Interviewer: Which surface of the target does the binder cover?

Designer: It covers a patch of short helices, loops and neighboring strand residues on a cold-shock domain (CSD) protein from the Parcubacteria group. The binder is an antibody Fv. All structures and changes in binding here come from computation, not measurement.

Interviewer: The target sequence is MPKKEFGTVKFYNIAKSYGFIESDGKDDIFFPFKAFADDVTAGDVRKLKGAKVEFTTEPGKEGKVFVKNLRPVSAKK

The starting antibody is VH: QVQLVQSGAEVKKPGASVKVSCKAFGYTFTDYYMHWVRQAPGQGLEWVGWILDDDDSTRYAQKFQGRVTMTRDTSISTAYMELSRLRSDDTAVYYCARNGIHSLRNMASWGQGTMVTVSS VL: DIQMTQSPSSVSASVGDRVTIACQASQYIYDDVNWYQQRPGKAPQLLIYKASNLQSGVPSRFSGSGSGTDFTLTINSLQPEDFATYYCQQQFDGASTFGGGTKLEIK

Structure prediction before any mutation:
């Protein structure tokens, strides 16, 4: 099972529908519009810059990762 | 229940502009994309664009770049689409539509449509 | 932009028939296709989302399938109220496009 990962959204370009997640000491991770989990709202998207997010990754082409199930971190666990 | 109520029909001359409104009821207006889709008489559906927020949060189909502006007024839960430099092939019904609760990538709720007629 | 090619453009069928409508995307879009029904004089209504999920209130005689580039909408046991035009649509990369539509006429 893919492990849940965490990061902070460096930026999200709403019009072009892509962004990057930053992680301590590692390269930024690209994510496209497709990466959003089904329960993400447009309100979540509007507030995405700087948001703490959870996601999973799968191997992509050319050694890149494919971000999936991206959503803002819940305040309650 | 979600309801989108659009402004009434418009008759315009070529070269003019039209601004259509879409008032939203029954949901948190700022939590959803608002799409605009048009349909010329006897033709199929054509996506015009969407707005998520004012300013930098719009996306337009390439065909409409430079002629369409989408805005909103969150204080009255209303979205607007303005199309400028109208020509006869802009005659169409213009719909607003909101994405669904299960996906950002569909249009689950639709307004009743606004007929815009462009005639000389 | 991603183009959606829909076929046939029209079909005539009888009540009780099984009708299948096809939609092809110009690139791989996984299951990110939606289907809409538009009855004459009415706004479109979402019928199926993410290729195969029925929207709330949609009769079970409607089904969708496919992934990648090839998608189908199937109506089992066609009813008189199913006279309408059907559209596929995608918003895979944020921008959206519709198929050209399929007009279903009841004999």
């Amino acid at each position: 099972m893919p492990k849940k990962e965490f990061g902070t959204v460096k930026f999200y370009n709403i019009a072009k529908s892509y962004g990057f997640i930053e992680s301590d000491g590692k390269d930024d991770i690209f994510f496209p519009f497709k990466a959003f989990a089904d329960d993400v709202t447009a309100g979540d998207v509007r507030k995405l810059k700087g948001a703490k997010v959870e996601f999973t990754t799968e191997p992509g082409k050319e050694g890149k990762v494919f971000v999936k199930n991206l959503r803002p971190v819940s305040a309650k666990k | 229940q979600v309801q989108l109520v659009q402004s009434g029909a418009e008759v315009k001359k070529p070269g003019a502009s039209v601004k259509v409104s879409c008032k939203a009821f029954g949901y948190t207006f700022t939590d959803y994309y608002m799409h605009w889709v048009r349909q010329a008489p006897g033709q199929g559906l054509e996506w015009v664009g969407w707005i998520l927020d004012d300013d930098d949060s719009t996306r337009y189909a390439q065909k409409f770049q430079g002629r369409v502006t989408m805005t909103r007024d969150t204080s009255i839960s209303t979205a607007y689409m303005e199309l400028s430099r109208l020509r006869s092939d802009d005659t169409a019904v213009y719909y607003c539509a909101r994405n669904g609760i299960h996906s950002l990538r569909n249009m689950a709720s639709w307004g009743q449509g606004t007929m815009v007629t462009v005639s000389s | 932009d991603i183009q959606m090619t829909q076929s046939p453009s029209s079909v005539s069928a009888s009540v009780g028939d099984r009708v299948t409508i096809a939609c092809q995307a110009s690139q791989y879009i996984y299951d990110d296709v939606n289907w809409y029904q538009q009855r004459p004089g009415k706004a479109p209504q979402l019928l199926i989302y993410k290729a195969s999920n029925l929207q709330s209130g949609v009769p079970s005689r409607f089904s969708g399938s496919g992934s990648g580039t090839d998608f189908t909408l199937t109506i089992n046991s066609l009813q008189p109220e199913d006279f309408a035009t059907y559209y596929c649509q995608q918003q895979f990369d944020g921008a959206s496009t519709f198929g050209g539509g399929t007009k279903l006429e009841i004999k």

How are the residues named?

Designer: H: and L: mark the antibody's heavy and light chains, each numbered sequentially, and target residues have no prefix. Every trial starts from the parent, the best design so far.

Interviewer: Trial 1 pairs H:Y33D in CDR-H1 with H:L104I in CDR-H3. What happens?

Designer: The calculation strongly disfavors it. In the parent, H:Y33 rests against A42, and H:L104 nestles among F33, F36, V40, T41 and A42. The variant cannot be placed reliably on the target. Putting a charge beside the nonpolar A42 may be costly, but the swaps are not separated.

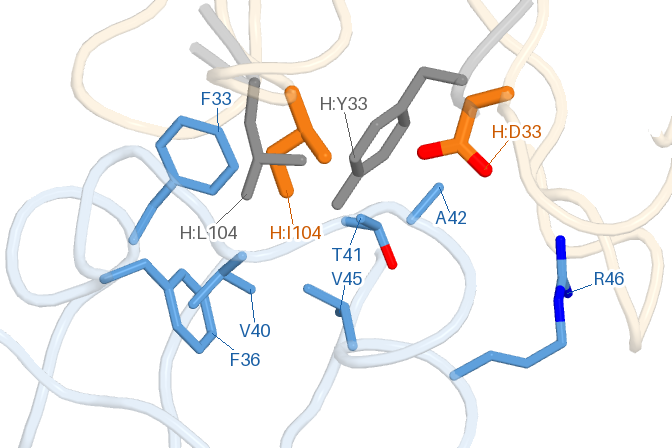
H:L104I and H:Y33D near F33, F36 and A42, with old side chains gray, new ones orange and target residues blue. Throughout, dashed lines are the polar contacts of just the one model drawn; some don't hold up in repeat predictions, and the text doesn't count them.

Interviewer: What about trial 2, with H:Y33N, H:L52I and L:Y30W?

Designer: It ranks far worse. H:L52, in CDR-H2, lies against I14, A42, V45 and R46 in the parent, while L:Y30, in CDR-L1, has no stable partner. The new arrangement is uncertain, though shrinking H:Y33 and reshaping H:L52 could both disturb packing around A42.

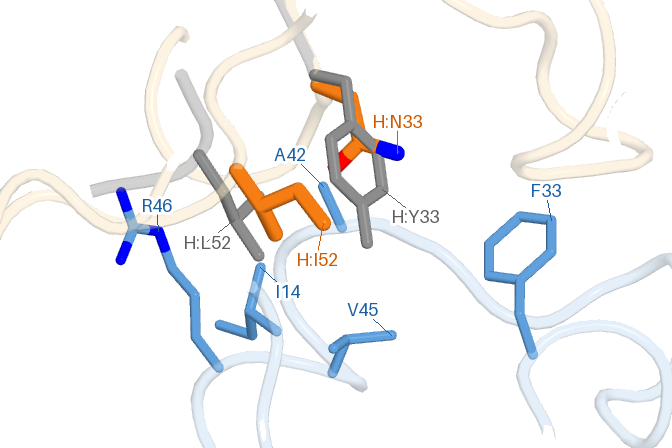
H:L52I and H:Y33N with I14, A42, V45 and R46.

Interviewer: And H:L52F with H:R105S in trial 3?

Designer: That pair is less likely to bind, by the model. Phenylalanine keeps the leucine's partners, but serine only grazes F33, where the CDR-H3 arginine packs. That loss may explain the decline, which comes despite a new backbone hydrogen bond between L:F92 and K34.

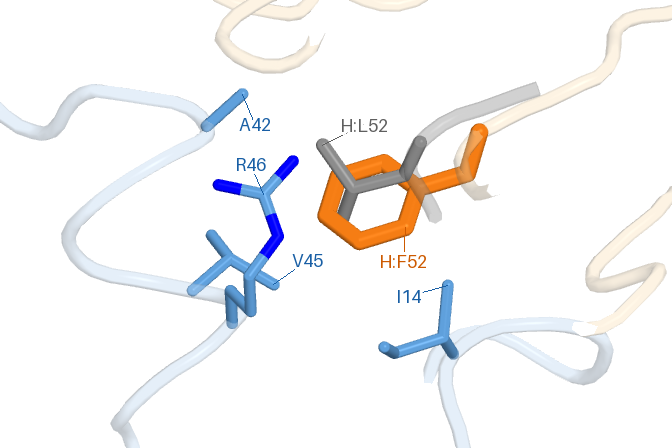
H:L52F among I14, A42, V45 and R46.

Interviewer: Trial 4 combines H:L52Q and H:L104F. How does it fare?

Designer: It is expected to reduce affinity sharply. No dependable pose emerges. Both leucines face largely nonpolar surfaces, so either glutamine's polarity or phenylalanine's bulk could be responsible.

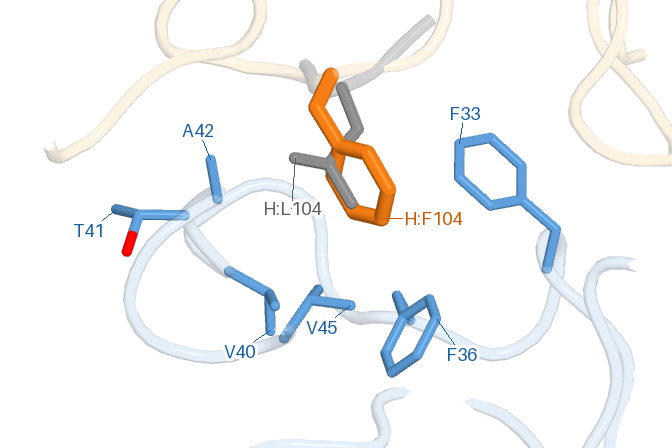
H:L104F with F33, F36, V40, T41 and A42.

Interviewer: What comes of H:Y33D and L:K50D in trial 5?

Designer: The modelled interface deteriorates badly, leaving no clear placement. The parent's L:K50, in CDR-L2, forms a salt bridge with D38. Aspartate would probably repel that residue, on top of the loss of tyrosine packing at A42.

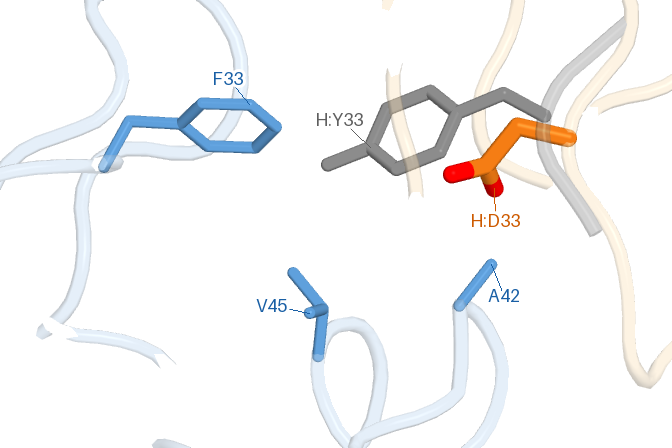
H:Y33D overlaid on the parent's pose, near F33, A42 and V45.

Interviewer: Trial 6 brings H:Y32F, H:L52K and L:F92L. The result?

Designer: It ranks far below the parent, where H:Y32 only brushes A42 and L:F92, in CDR-L3, leans on K34. The new contacts are unresolved. Lysine at H:52 is a plausible cause, since it brings positive charge toward nonpolar residues and R46.

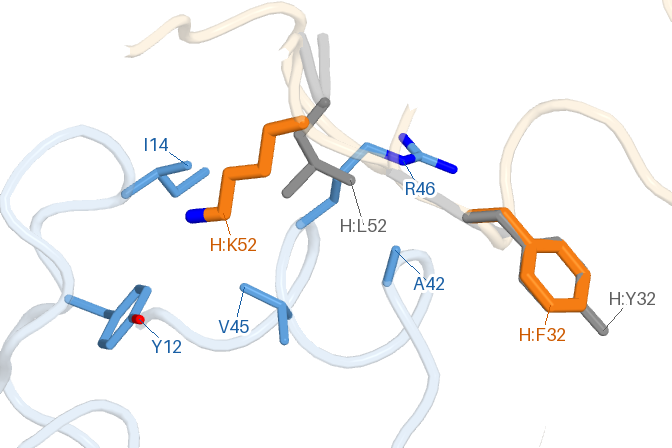
H:L52K and H:Y32F on the parent's pose, with I14, A42, V45 and R46.

Interviewer: How about trial 7, H:R59N with L:D32E?

Designer: The ranking is essentially unchanged, so the parent stays. H:R59, in CDR-H2, hydrogen-bonds to S17, and asparagine bonds to the A15 backbone instead, perhaps an even trade. Neither acid at L:32, in CDR-L1, engages the target steadily.

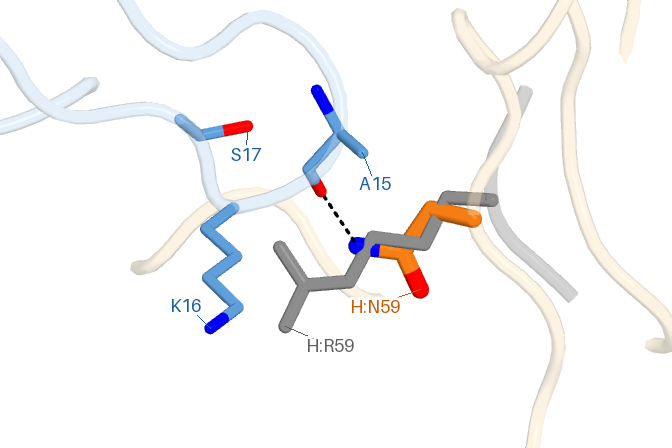
H:R59N beside A15, K16 and S17.

Interviewer: Trial 8 has H:Y33M, H:S103W and L:D93I. What does the model say?

Designer: This variant is much less likely to bind, and its position is uncertain. In the parent, H:S103 skims D38, and L:D93 skims S17 and F33. Large hydrophobic replacements may fit poorly near those polar groups, but the tyrosine against A42 is also gone.

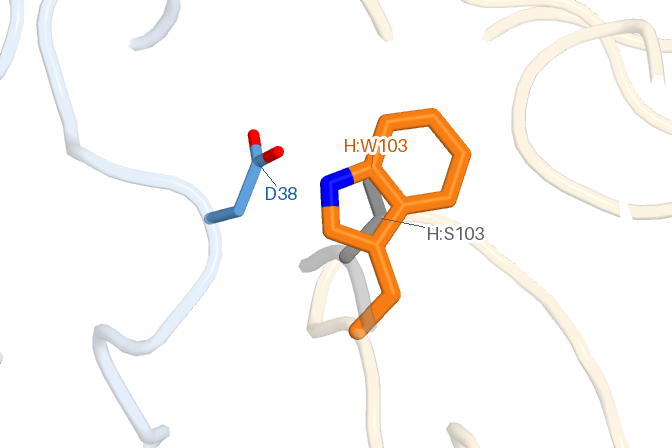
H:S103W beside D38.

Interviewer: And trial 9, with H:D56E, H:M107L and L:D32Y?

Designer: The modelled interface improves greatly, and all three swaps enter the parent. Unlike the aspartate, L:Y32 packs against K34 and hydrogen-bonds to its backbone. H:56 still only grazes A15, and H:107 still lacks a steady contact. The tyrosine is therefore the likeliest contributor, as a ring suits lysine's long hydrocarbon stem, though it is not tested alone.

Elsewhere, H:R105 gains a salt bridge with D38, L:Y30 meets K68, and L:F92 bonds backbone to backbone with K34. H:D31 loses its backbone bond to A42.

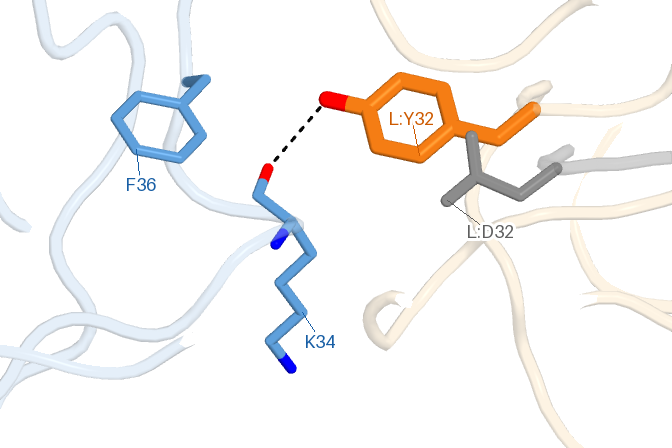
L:D32Y with K34 and F36.

Interviewer: Trial 10 applies H:Y32I, H:R59L and L:K50Y. What follows?

Designer: It is heavily disfavored by the calculation, with no trustworthy pose. Leucine cannot supply the arginine's hydrogen bond to S17, nor tyrosine the lysine's salt bridge to D38, so lost polar pairing is a reasonable guess.

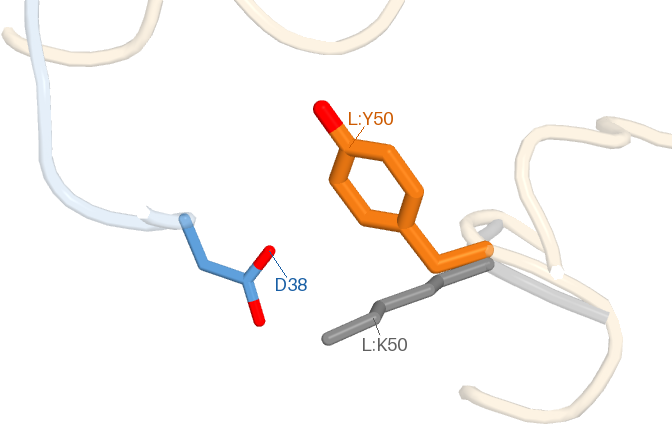
L:K50Y overlaid on the parent's pose, beside D38.

Interviewer: What do H:S103R and L:F92G do in trial 11?

Designer: They rank worse. Glycine keeps the backbone bond to K34 but loses the ring's packing, and arginine, like serine, hardly reaches D38. H:R105 gains contact with F36 and L:Y28 with K34, while H:W50 parts from A15 and L:Q91 from F33. The lost packing seems to outweigh the gains.

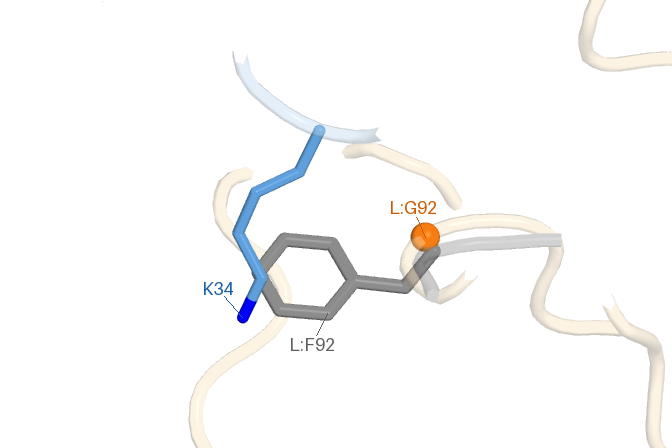
L:F92G beside K34.

Interviewer: Trial 12 is H:M34I, H:E56G and H:L107M. How does it compare?

Designer: A large drop in affinity is predicted, and no settled pose appears. The contacts do not explain it: H:E56 only brushes A15, and the other two positions have no steady target partner.

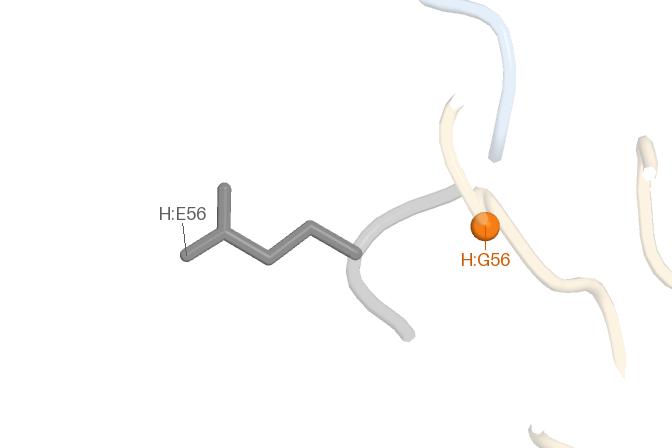
H:E56G on the parent's pose, with no target residue close enough to draw.

Interviewer: What about H:S57G and H:L104I in trial 13?

Designer: The calculation favors the pair, which is carried forward. Isoleucine keeps the leucine's contacts with F33, F36, V40, T41 and A42. Glycine gives up most of the serine's contact with I14, but neighboring H:E56 gains a backbone-to-backbone hydrogen bond with A15, possibly because glycine lets CDR-H2 bend differently. Since isoleucine is tolerated here, suspicion for trial 1 falls more on H:Y33D, although the parents differ.

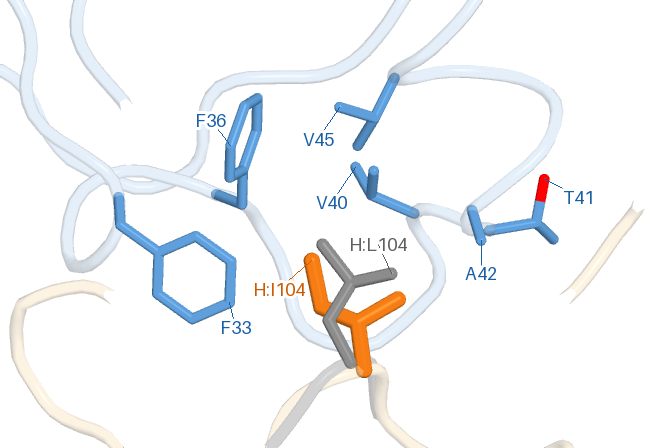
H:L104I among F33, F36, V40, T41 and A42.

Interviewer: Trial 14 changes CDR-L3 with L:D93L and L:G94T. Where does it land?

Designer: It ranks far worse. Both original residues touch the target only lightly, as does the new leucine. Threonine packs against F33 and hydrogen-bonds to S17, but H:R59 loses S17, H:I104 loses V40, and H:R105 loses its bond to the F36 backbone. The new contacts appear to come at the heavy chain's expense.

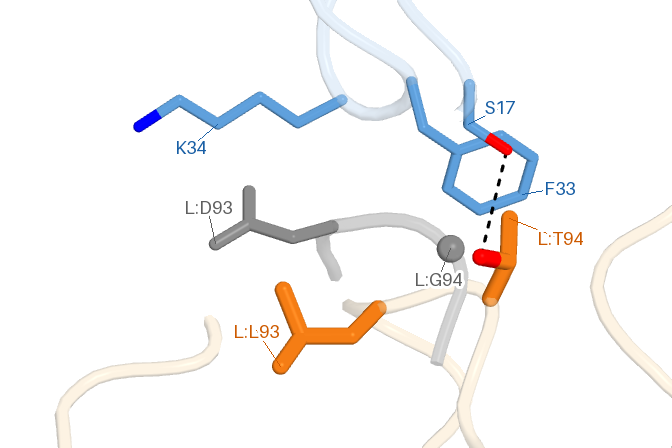
L:G94T and L:D93L with S17, F33 and K34.

Interviewer: And H:T30V, H:Y33Q and H:S103R in trial 15?

Designer: The modelled interface deteriorates severely, and the pose shifts. Arginine now packs against K34 and F36, bonds to the F36 backbone and pairs with D38, while H:D31 gains contacts along T41, A42 and G43. However, H:30 loses its backbone bond to R46, H:D31 its salt bridge to R46, and H:33 most of its contact with A42. H:L52 also leaves V45, and H:E56 loses its bond to A15. The arginine's new partners apparently cannot compensate.

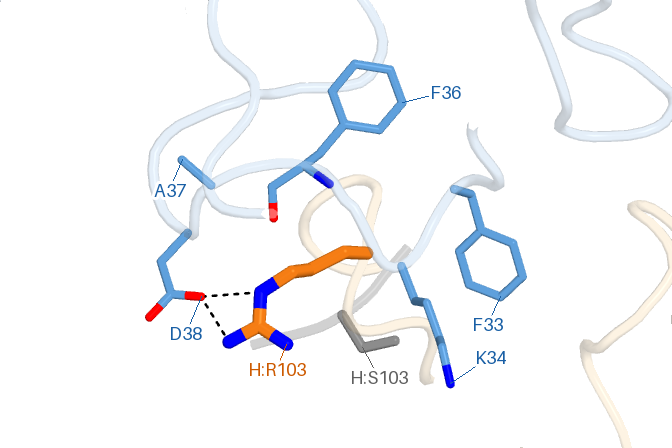
H:S103R near K34, F36 and D38, with the parent laid onto the new pose.

Interviewer: Trial 16 pairs H:L52S with L:Q91M. What is predicted?

Designer: Binding becomes much less likely, by the model, with no reliable placement. Serine is probably too small and polar to replace leucine against I14, V45 and R46, though altering L:Q91, which rests on F33, could also matter.

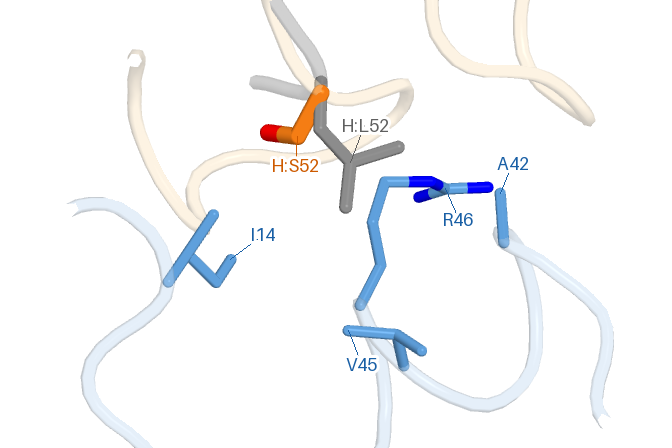
H:L52S on the parent's pose, with I14, A42, V45 and R46.

Interviewer: How does trial 17 go, with H:L52Y and H:R105E?

Designer: It is strongly disfavored by the calculation, and its geometry is unresolved. The parent's H:R105 lies against F33 and hydrogen-bonds to the backbones of F33, K34 and F36. Glutamate's side chain cannot donate such bonds, and tyrosine may crowd the leucine's site.

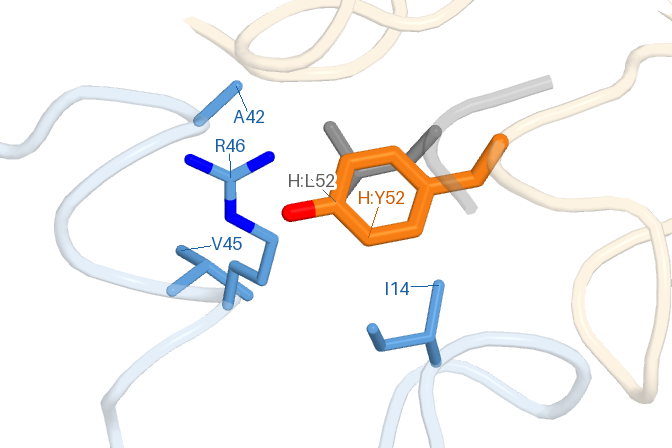
H:L52Y near I14, A42, V45 and R46.

Interviewer: Trial 18 combines H:E56L, L:Y30Q and L:F92E. What happens?

Designer: These swaps are expected to reduce affinity. Glutamate forms a salt bridge with K34 and still packs there, but the backbone bond disappears, as do L:Y32's contacts with K34. Glutamine loses the tyrosine's packing against K34 and K68, H:56 loses its bond to A15, and H:I104 leaves F36. H:R72 also comes near the like-charged R46. The added charge pair seems too little to offset all this.

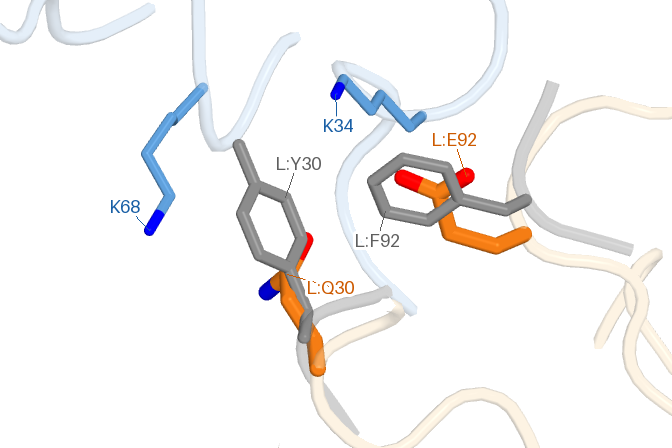
L:F92E and L:Y30Q with K34 and K68.

Interviewer: Which design is best overall?

Designer: The one from trial 13, which ranks far better than the start and has a confidently predicted interface. It carries H:D56E, H:S57G, H:L104I, H:M107L and L:D32Y.

Its sequence is VH: QVQLVQSGAEVKKPGASVKVSCKAFGYTFTDYYMHWVRQAPGQGLEWVGWILDDDEGTRYAQKFQGRVTMTRDTSISTAYMELSRLRSDDTAVYYCARNGIHSIRNLASWGQGTMVTVSS VL: DIQMTQSPSSVSASVGDRVTIACQASQYIYDYVNWYQQRPGKAPQLLIYKASNLQSGVPSRFSGSGSGTDFTLTINSLQPEDFATYYCQQQFDGASTFGGGTKLEIK

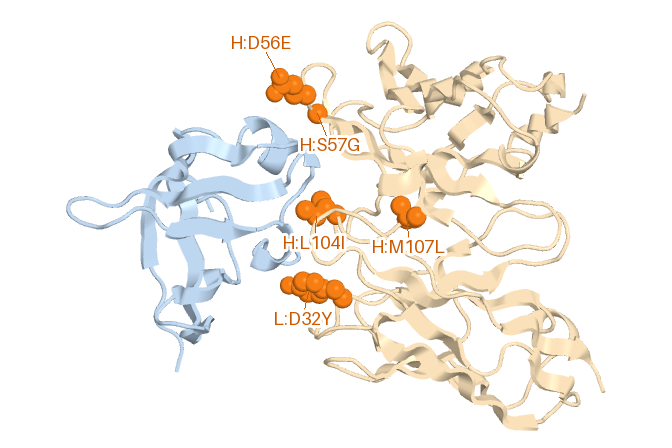
The whole final complex, with the target pale blue, the binder pale orange and side chains that differ from the start as orange spheres.

Interviewer: So what does this target want from a binder?

Designer: Because swaps always come in groups, single-position preferences are inferences. The predictions favor a nonpolar center: isoleucine or leucine at H:104 against F33, F36 and V40, leucine at H:52 against I14 and V45, and tyrosine at H:33 against A42. Around K34 they favor aromatic rings, namely L:Y30, L:Y32 and L:F92.

Polar contacts surround that center in the best model. H:R105 bonds to the backbone of F33, K34 and F36, L:K50 pairs with D38, and H:T30 and H:D31 hold R46. In CDR-H2, H:W50 covers I14, glycine at H:57 accompanies H:E56's backbone bond to A15, and H:59 seems to accept arginine or asparagine as a hydrogen-bonding partner.

The predictions disfavor variants that replace H:Y33 or H:L52, remove the positive charge at H:105 or L:50, or strip the rings from around K34. They also disfavor gaining a new hydrogen bond or salt bridge at the cost of established contacts elsewhere.